# A nanobody against a Campylobacter DUF4878 protein

The nanobody covers a largely helical face of its target, a DUF4878 domain-containing protein from an unclassified Campylobacter. This surface mixes aromatic, aliphatic and charged side chains, and extends to a neighbouring loop and the C-terminal tail. All structures and effects on binding described here are computed, so they are plausible estimates rather than measurements.

Target sequence: MKKLLSFATLAIMFVACGSDTPDVVVKKCYNAFFEGDAKQFAKCFYFQSEDERREYTKRLTEDLSYIKTKIVEKGGIKSIETNILDISESKAKVSSVITHNNGRTENHKMNLTKINNTWYMDEKF

Starting nanobody: QVQLQESGGGLVQAGGSLRLSCAASGYSISVYDIGWYRQAPGKEREFVAAITRGGSTNYADSVKGRFTISRDNAKNTVYLQMNSLKPEDTAVYYCAARPPGMPYAIYWGQGTQVTVSS

Co-folded model of the target and the binder:
Amino acid sequence: MKKLLSFATLAIMFVACGSDTPDVVVKKCYNAFFEGDAKQFAKCFYFQSEDERREYTKRLTEDLSYIKTKIVEKGGIKSIETNILDISESKAKVSSVITHNNGRTENHKMNLTKINNTWYMDEKF
Amino acid sequence: QVQLQESGGGLVQAGGSLRLSCAASGYSISVYDIGWYRQAPGKEREFVAAITRGGSTNYADSVKGRFTISRDNAKNTVYLQMNSLKPEDTAVYYCAARPPGMPYAIYWGQGTQVTVSS
């Protein structure tokens, strides 16, 4: 049992393909957000239709330009670190630490849901 | 740019009700999390209630069961129904908008005064 369990665990790790892990998703999403890439950031959320995603992207584009101005006023983003706090078959929780160039940090927790083998950021408080 | 305008504040007796509105202009609020915050004189601004883009809600313990947040994306408006009001609910109430996943709100309204007399 111990040898079989170790082999199975290792095989699962090496055969895993498809979508990014939840912590990688959150880091990519925050990078897209702070780079002002509304199209890439919109892919972080689940939408019922592509029309909804397109409308979201359109609205966010002007907001990210304004938000980028506010981020520059704070000195910009130095780093984004993410860690998985909890993970199951279809749910995950990720912590993030966003460090600004002036040394300020912002701590955030994000819930994710896996839909069709892709992790999406949940919109829960 | 999203601009937020609160309304519906005023003077009310303890035990009464008020409904606050947060009307947005410029763009649809359907892509934002919306929250209500309040600030009493000499105190820090405190969280009251929030509703996510997806409709999930959260409340401060001090208002849970008495206040209800809702959104009407077609009217570009978020509401705070405040029932069973108490003198300690007296404050300036602010609505705020946050893009999903952001650690802080980006847009703030100018606030509306709520005064609850004993």
């Amino acid at each position: 049992m111990k040898k079989l369990l170790s082999f199975a665990t290792l095989a699962i790790m090496f055969v895993a393909c498809g979508s990014d892990t939840p912590d990688v998703v959150v880091k990519k999403c925050y990078n897209a957000f702070f780079e002002g890439d509304a199209k890439q950031f919109a892919k972080c959320f689940y939408f019922q239709s592509e029309d909804e995603r397109r409308e979201y992207t359109k609205r966010l584009t002007e907001d990210l330009s304004y938000i980028k101005t506010k981020i520059v006023e704070k000195g910009g983003i130095k780093s984004i670190e993410t860690n998985i706090l909890d993970i199951s078959e279809s749910k995950a929780k990720v912590s993030s630490v966003i460090t600004h160039n002036n040394g300020r940090t912002e701590n955030h927790k994000m819930n994710l849901t896996k839909i069709n083998n892709t992790w999406y950021m949940d919109e829960k408080f | 740019q999203v601009q937020l305008q609160e309304s519906g504040g005023g003077l009310v007796q303890a035990g009464g009700s008020l409904r606050l509105s947060c009307a947005a202009s410029g763009y649809s609020i359907s892509v934002y999390d919306i929250g209500w915050y309040r600030q009493a004189p000499g105190k820090e601004r405190e969280f009251v209630a929030a509703i996510t883009r997806g409709g999930s809600t959260n409340y401060a313990d001090s208002v849970k069961g008495r206040f209800t947040i809702s959104r009407d994306n077609a009217k570009n408006t978020v509401y705070l129904q405040m029932n069973s009001l108490k003198p300690e609910d007296t404050a300036v109430y602010y609505c705020a908008a946050r893009p999903p996943g952001m650690p802080y709100a980006i847009y703030w309204g100018q606030g509306t005064q709520v005064t609850v007399s004993s």

Numbering runs sequentially along each chain and follows no antibody scheme. At the outset, the binder's CDR1 lies along target Tyr56, Arg59, Glu62 and Asp63. CDR2 meets target Phe47, Tyr56, Glu123 and the terminal Phe125, while CDR3 reaches target residues including Phe33, Phe45, Tyr66 and Ile67. Every mutation is in the binder, and each mutant is built on and compared with the incumbent, the best design so far.

## The helical face

The first mutant changes valine 31 to isoleucine, isoleucine 34 to valine and arginine 98 to asparagine, and is predicted to bind about as well as the start. In CDR1, Ile31 keeps valine's contact with target Tyr56 but not with Arg59, and position 34 stays off the interface. In CDR3, the shorter Asn98 no longer reaches target Phe125, while binder Tyr104 picks up target Lys74.

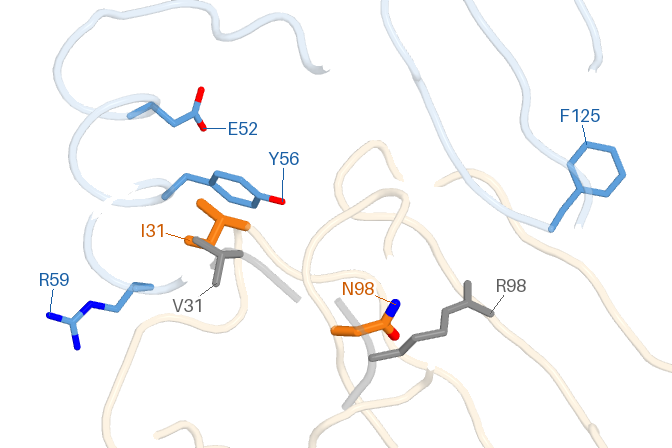
Valine 31 to isoleucine and arginine 98 to asparagine near target Tyr56, Arg59 and Phe125, with old side chains gray, new ones orange and target residues blue. The close-ups each come from a single predicted structure, whose polar contacts are dashed; some don't hold up in repeat predictions, and the text doesn't count them.

Changing proline 99 to leucine and isoleucine 106 to leucine, both in CDR3, also leaves predicted binding essentially unchanged. Position 99 trades target Phe33 for Tyr56, Arg59 and Leu60, and Leu106 adds target Asp63 to Tyr66 and Ile67. Binder Gln1 and Tyr107 lose target Tyr66, so gains and losses may cancel.

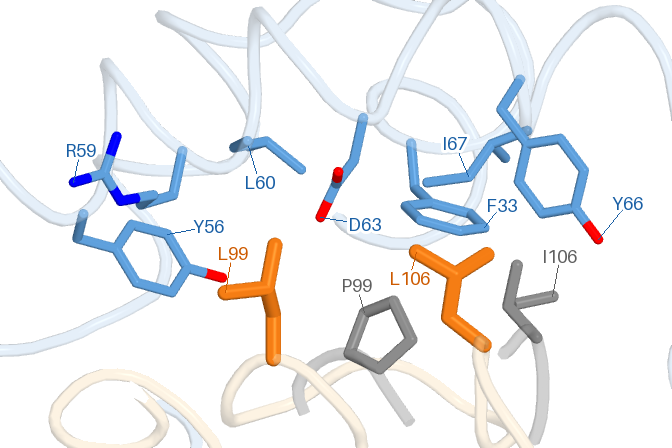
Proline 99 to leucine and isoleucine 106 to leucine among target Phe33, Tyr56, Leu60, Tyr66 and Ile67.

Pairing valine 31 to isoleucine with isoleucine 106 to leucine makes no appreciable difference to the prediction. The larger Ile31 now reaches target Leu60 as well as Tyr56 and Arg59, while position 106 exchanges target Tyr66 for Asp63. Both sites appear to tolerate a similar aliphatic side chain.

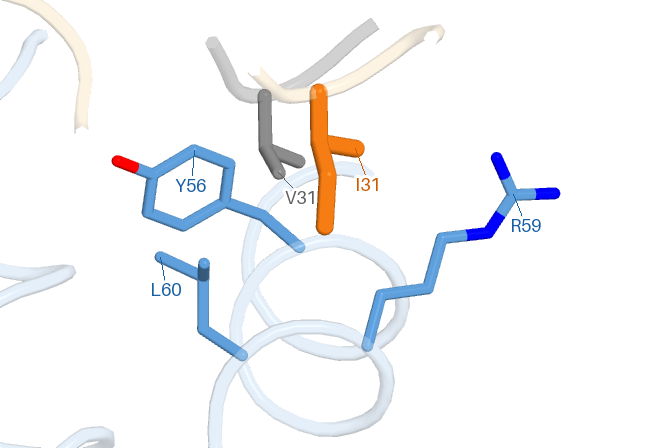
Valine 31 to isoleucine beside target Tyr56, Arg59 and Leu60.

## The CDR1 tyrosines and binder Arg53

A mutant with tyrosine 27 to arginine, tyrosine 32 to arginine and arginine 53 to histidine is predicted to bind worse. It cannot be placed reliably, so only the old contacts are informative. Binder Tyr27 and Tyr32 hydrogen-bond to target Glu62 and Asp63, respectively. Arg53, in CDR2, lies against target Phe47 and Tyr56 and forms a salt bridge with Glu123, which the shorter, mostly neutral histidine is unlikely to reproduce.

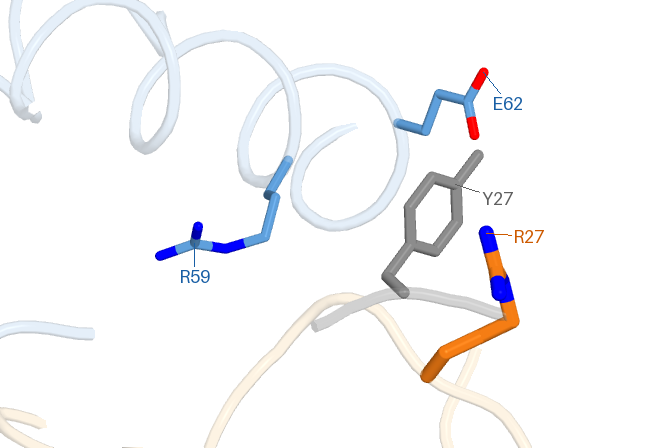
Tyrosine 27 to arginine near target Arg59 and Glu62.

Predicted binding is also worse with tyrosine 32 to phenylalanine and arginine 53 to tyrosine, again without a dependable pose. Phenylalanine lacks the hydroxyl that can bond to target Asp63, and tyrosine has no charge to offer target Glu123. Either loss could be responsible.

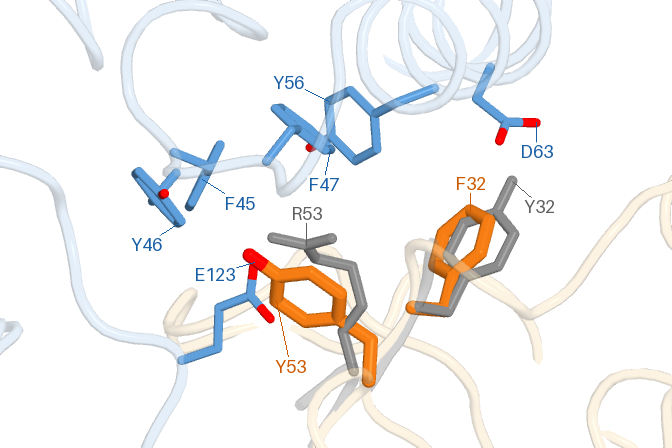
Tyrosine 32 to phenylalanine and arginine 53 to tyrosine, laid onto the incumbent's pose near target Phe47, Tyr56, Asp63 and Glu123.

## The C-terminal tail and the interface rim

Aspartate 33 to asparagine, arginine 98 to tyrosine and tyrosine 104 to serine together are predicted to bind much like the incumbent. Asn33 in CDR1 and Tyr98 in CDR3 both preserve contact with target Phe125, which seems to accept varied neighbours. Ser104 replaces the ring's contact with target Glu106 by a hydrogen bond.

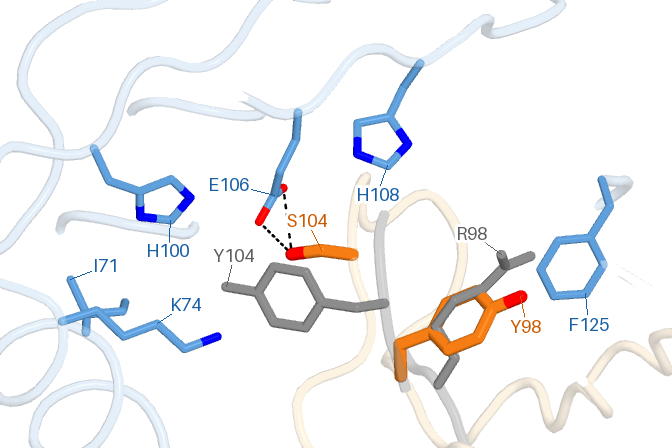
Arginine 98 to tyrosine and tyrosine 104 to serine, with target Lys74, Glu106 and Phe125.

The next mutant combines aspartate 33 to asparagine, isoleucine 34 to valine and glycine 54 to arginine, with no clear change in predicted binding. Asn33 stays against target Phe125, and Val34 only grazes it. Where glycine made no lasting contact, Arg54 in CDR2 forms salt bridges with target Glu52 and Glu123. The charges are complementary, yet these new contacts bring no net gain here.

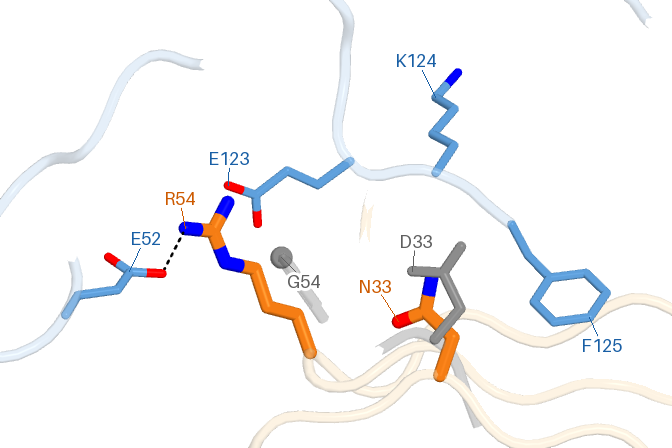
Aspartate 33 to asparagine and glycine 54 to arginine near target Glu52, Glu123 and Phe125.

With threonine 52 to methionine and serine 56 to aspartate, the nanobody is predicted to bind worse, and its placement is uncertain. Binder Thr52 sits against target Glu123 and Phe125, where methionine may be too long. Binder Ser56 has no persistent contact, but an aspartate there could be repelled by the acidic groups of the target's tail.

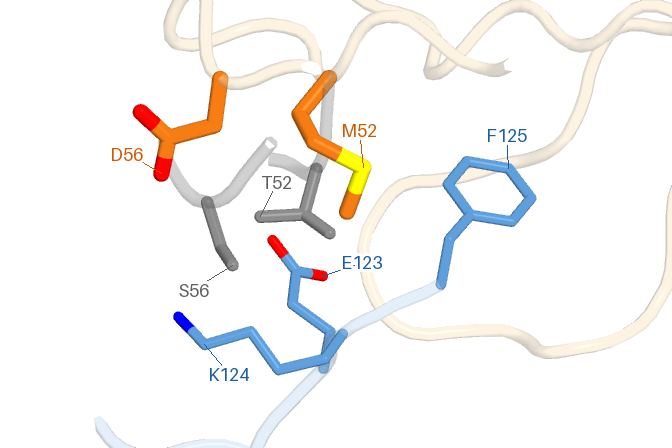
Threonine 52 to methionine and serine 56 to aspartate beside target Glu123, Lys124 and Phe125.

Arginine 53 to glycine with glycine 101 to proline is likewise predicted to bind worse and yields no trustworthy complex. Glycine removes the side chain that spans target Phe47, Tyr56 and Glu123. Proline constrains CDR3 where the backbone hydrogen-bonds to target His108. Every replacement of binder Arg53 has accompanied a decline, which suggests it matters, although it is never changed alone.

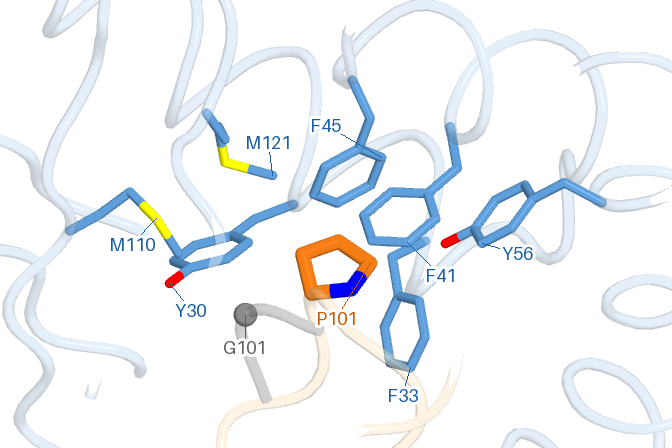
Glycine 101 to proline, laid onto the incumbent's pose among target Tyr30, Phe33, Phe41 and Phe45.

Changing aspartate 33 to threonine and tyrosine 104 to histidine has little predicted effect. Thr33 gives up target Phe125 and only brushes Glu123. His104 stays against target Glu106 and adds a hydrogen bond, so in this pose the position seems to accept several polar side chains. The starting design remains the incumbent.

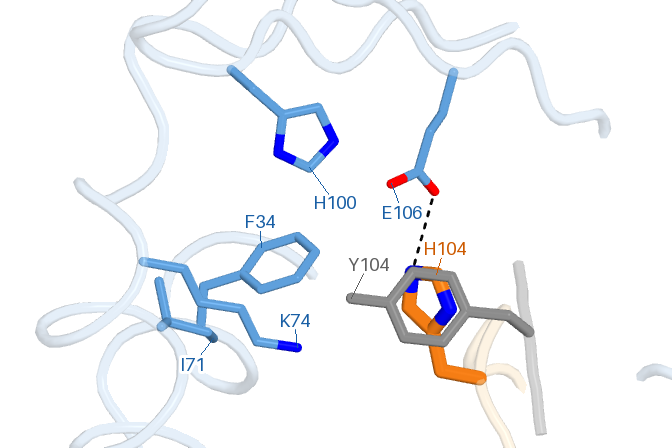
Tyrosine 104 to histidine near target Lys74, His100 and Glu106.

## Between the helical face and the tail

Valine 31 to isoleucine together with glycine 54 to arginine is predicted to bind far better, and this mutant becomes the incumbent. Ile31 extends valine's contacts to target Leu60. Arg54 forms salt bridges with target Glu52 and Glu123 and a hydrogen bond to the backbone of Tyr46. Binder Ser56 also engages target Lys124 and the Phe125 backbone. Both mutations appeared separately in neutral mutants, so the gain may depend on securing the helix and the acidic patch together.

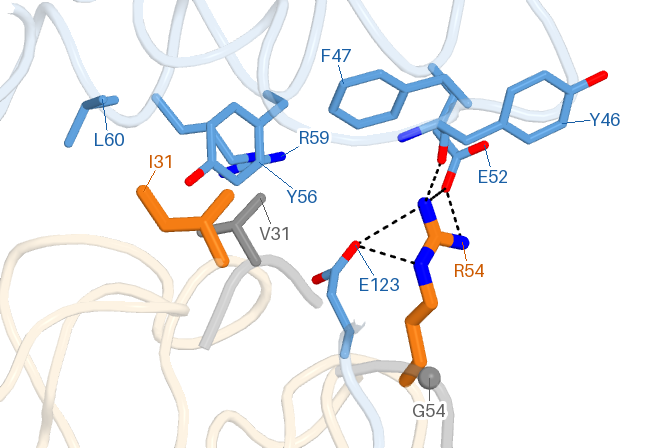
Valine 31 to isoleucine and glycine 54 to arginine, with target Tyr46, Glu52, Tyr56, Leu60 and Glu123.

Against this incumbent, isoleucine 51 to tyrosine plus isoleucine 106 to tyrosine is predicted to bind far worse. Tyr106 keeps target Ile67 and adds Phe33 and Lys70, but Tyr51 loses a marginal contact with target Phe125. Binder Ser56 and Asn58 also let go of the tail, although binder Asp33 and Arg98 now touch it. A bulky ring at 51 may distort CDR2, but the two mutations cannot be separated.

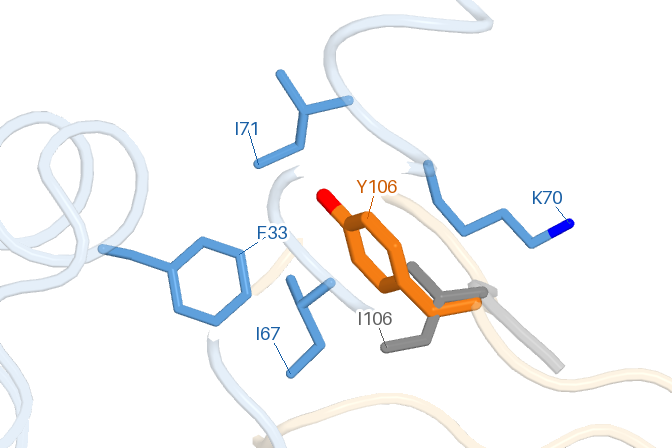
Isoleucine 106 to tyrosine beside target Phe33, Ile67, Lys70 and Ile71.

Adding aspartate 33 to asparagine and isoleucine 34 to valine gives a mutant that is predicted to bind better, and both are carried forward. In the incumbent, Asp33 has no stable contact; Asn33 rests against target Phe125 and hydrogen-bonds to the Glu123 backbone. Removing a negative charge beside the acidic tail plausibly helps, while position 34 remains out of contact. This design differs from the earlier, neutral Arg54 mutant only by Ile31, which supports a role for that residue in this combination.

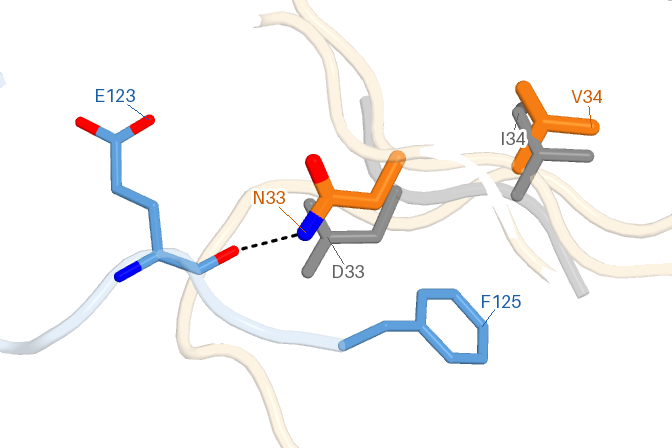
Aspartate 33 to asparagine and isoleucine 34 to valine near target Glu123 and Phe125.

## CDR3 and CDR1 along the helices

The mutant with proline 99 to leucine and isoleucine 106 to glutamate is predicted to bind worse. Leu99 keeps target Phe33 but loses Phe41. Glu106 abandons all of isoleucine's contacts, with target Phe33, Tyr66 and Ile67. A carboxylate suits that hydrophobic patch poorly and is the likelier cause, since Leu99 was tolerated earlier.

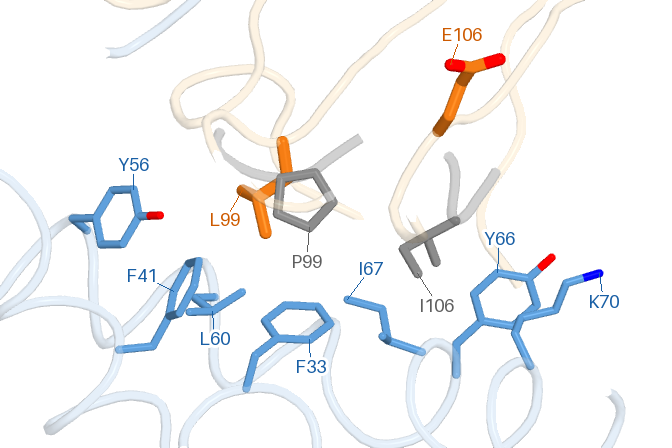
Proline 99 to leucine and isoleucine 106 to glutamate among target Phe33, Phe41, Tyr66 and Ile67.

Arginine 98 to asparagine, proline 99 to leucine and alanine 105 to arginine are together predicted to bind better, and make the new incumbent. The pose shifts. Leu99 moves from proline's site at target Phe33 and Phe41 onto Tyr56, Arg59 and Leu60. Asn98 meets target Phe125, and Arg105 lies against target Asp63 and Tyr66, where neither predecessor made lasting contact.

Meanwhile, binder Ile31 exchanges target Tyr56 and Leu60 for Glu55, binder Tyr27 hydrogen-bonds to target Arg59, and binder Tyr32 loses its bond to target Asp63. CDR3 thus appears to take over part of the helix from CDR1, though no single mutation can be credited.

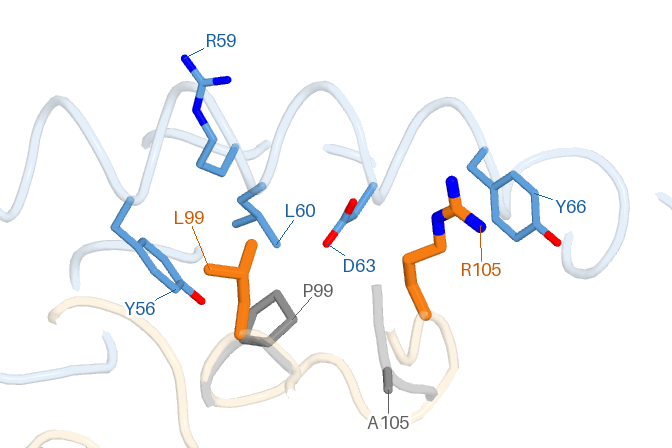
Proline 99 to leucine and alanine 105 to arginine, with the old binder laid onto the new pose beside target Tyr56, Arg59, Leu60, Asp63 and Tyr66.

A mutant carrying isoleucine 31 to arginine, tyrosine 32 to serine and tyrosine 104 to leucine is predicted to bind far worse, with no reliable placement. Ile31 lies against target Glu55 and Arg59, and the latter could repel an arginine. Tyr104 now covers target Phe33 and Ile67, which leucine may fill less well. Tyr32 only skims target Arg59, so its contacts explain little.

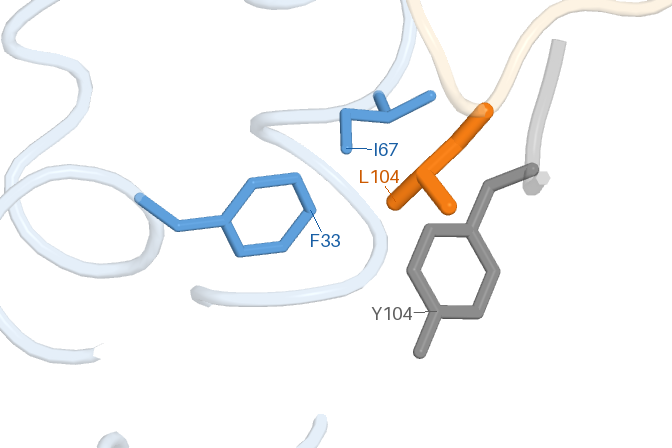
Tyrosine 104 to leucine, laid onto the incumbent's pose beside target Phe33 and Ile67.

The prediction is also far worse for leucine 99 to tryptophan with tyrosine 104 to glutamate. Trp99 retains target Tyr56, Arg59 and Leu60, but Glu104 loses target Phe33 and Ile67, and binder Tyr27 loses its hydrogen bond to target Arg59. A new salt bridge from binder Arg105 to target Asp63 does not compensate. Charge at the hydrophobic patch is a likely cause, though tryptophan's bulk may contribute.

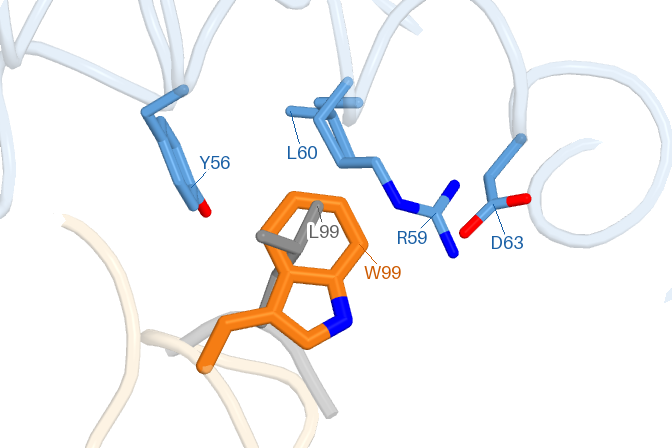
Leucine 99 to tryptophan against target Tyr56, Arg59, Leu60 and Asp63.

Tyrosine 27 to serine, tyrosine 32 to glycine and alanine 96 to valine produce a mutant predicted to bind far worse, whose pose is unresolved. Serine is probably too short to replace Tyr27 against target Arg59, and valine at the base of CDR3 may crowd target Phe125, which Ala96 touches. Binder Tyr32 again disappears in a weaker mutant despite its slight contact, so it may help shape the loops.

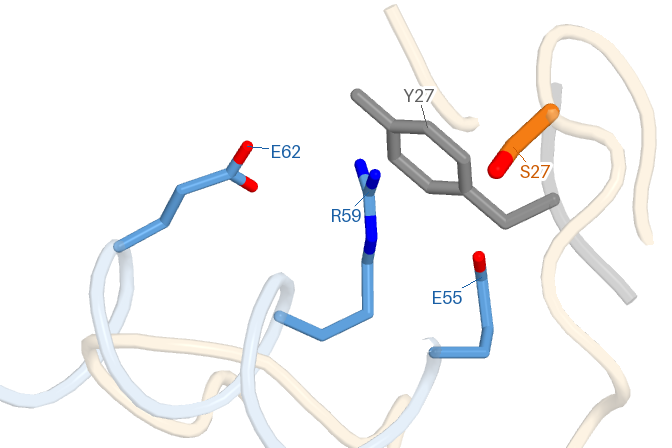
Tyrosine 27 to serine, laid onto the incumbent's pose near target Glu55, Arg59 and Glu62.

## What the target wants from a binder

The best design carries Ile31, Asn33, Val34, Arg54, Asn98, Leu99 and Arg105. It is predicted to bind far better than the start, with a confidently modelled interface.

Final nanobody: QVQLQESGGGLVQAGGSLRLSCAASGYSISIYNVGWYRQAPGKEREFVAAITRRGSTNYADSVKGRFTISRDNAKNTVYLQMNSLKPEDTAVYYCAANLPGMPYRIYWGQGTQVTVSS

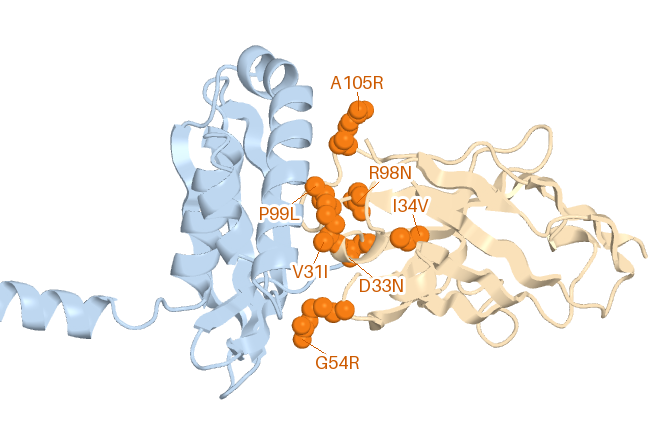
The final complex, with the target pale blue, the binder pale orange and the side chains that differ from the start as orange spheres.

On the helical face, the predictions favor hydrophobic cover from CDR3: Leu99 and Pro100 at target Tyr56, Met102 across target Phe33, Leu60, Leu64 and Ile67, and Tyr104 over target Phe33 and Ile67. The charged residues alongside suit tyrosines that both pack and hydrogen-bond, with binder Tyr27 at target Arg59 and binder Tyr107 at target Asp63. Binder Ile31 and Arg105 extend this cover to target Glu55 and Tyr66, respectively.

At the tail, the predictions favor positive charge near target Glu123 and compact, neutral residues near Phe125. Binder Arg53 supplies the salt bridge, while Arg54 ends up against target Tyr46. Binder Asn33, Ala50, Ala96 and Asn98 surround the terminal ring, together with framework Tyr37.

The changes to avoid are acidic side chains at binder positions 56, 104 and 106, added bulk at 51, 52 and 96, and the loss of binder Tyr27, Tyr32 or Arg53. Each warning rests on mutants with several mutations, and what the predictions favor at one position can depend on the rest of the design.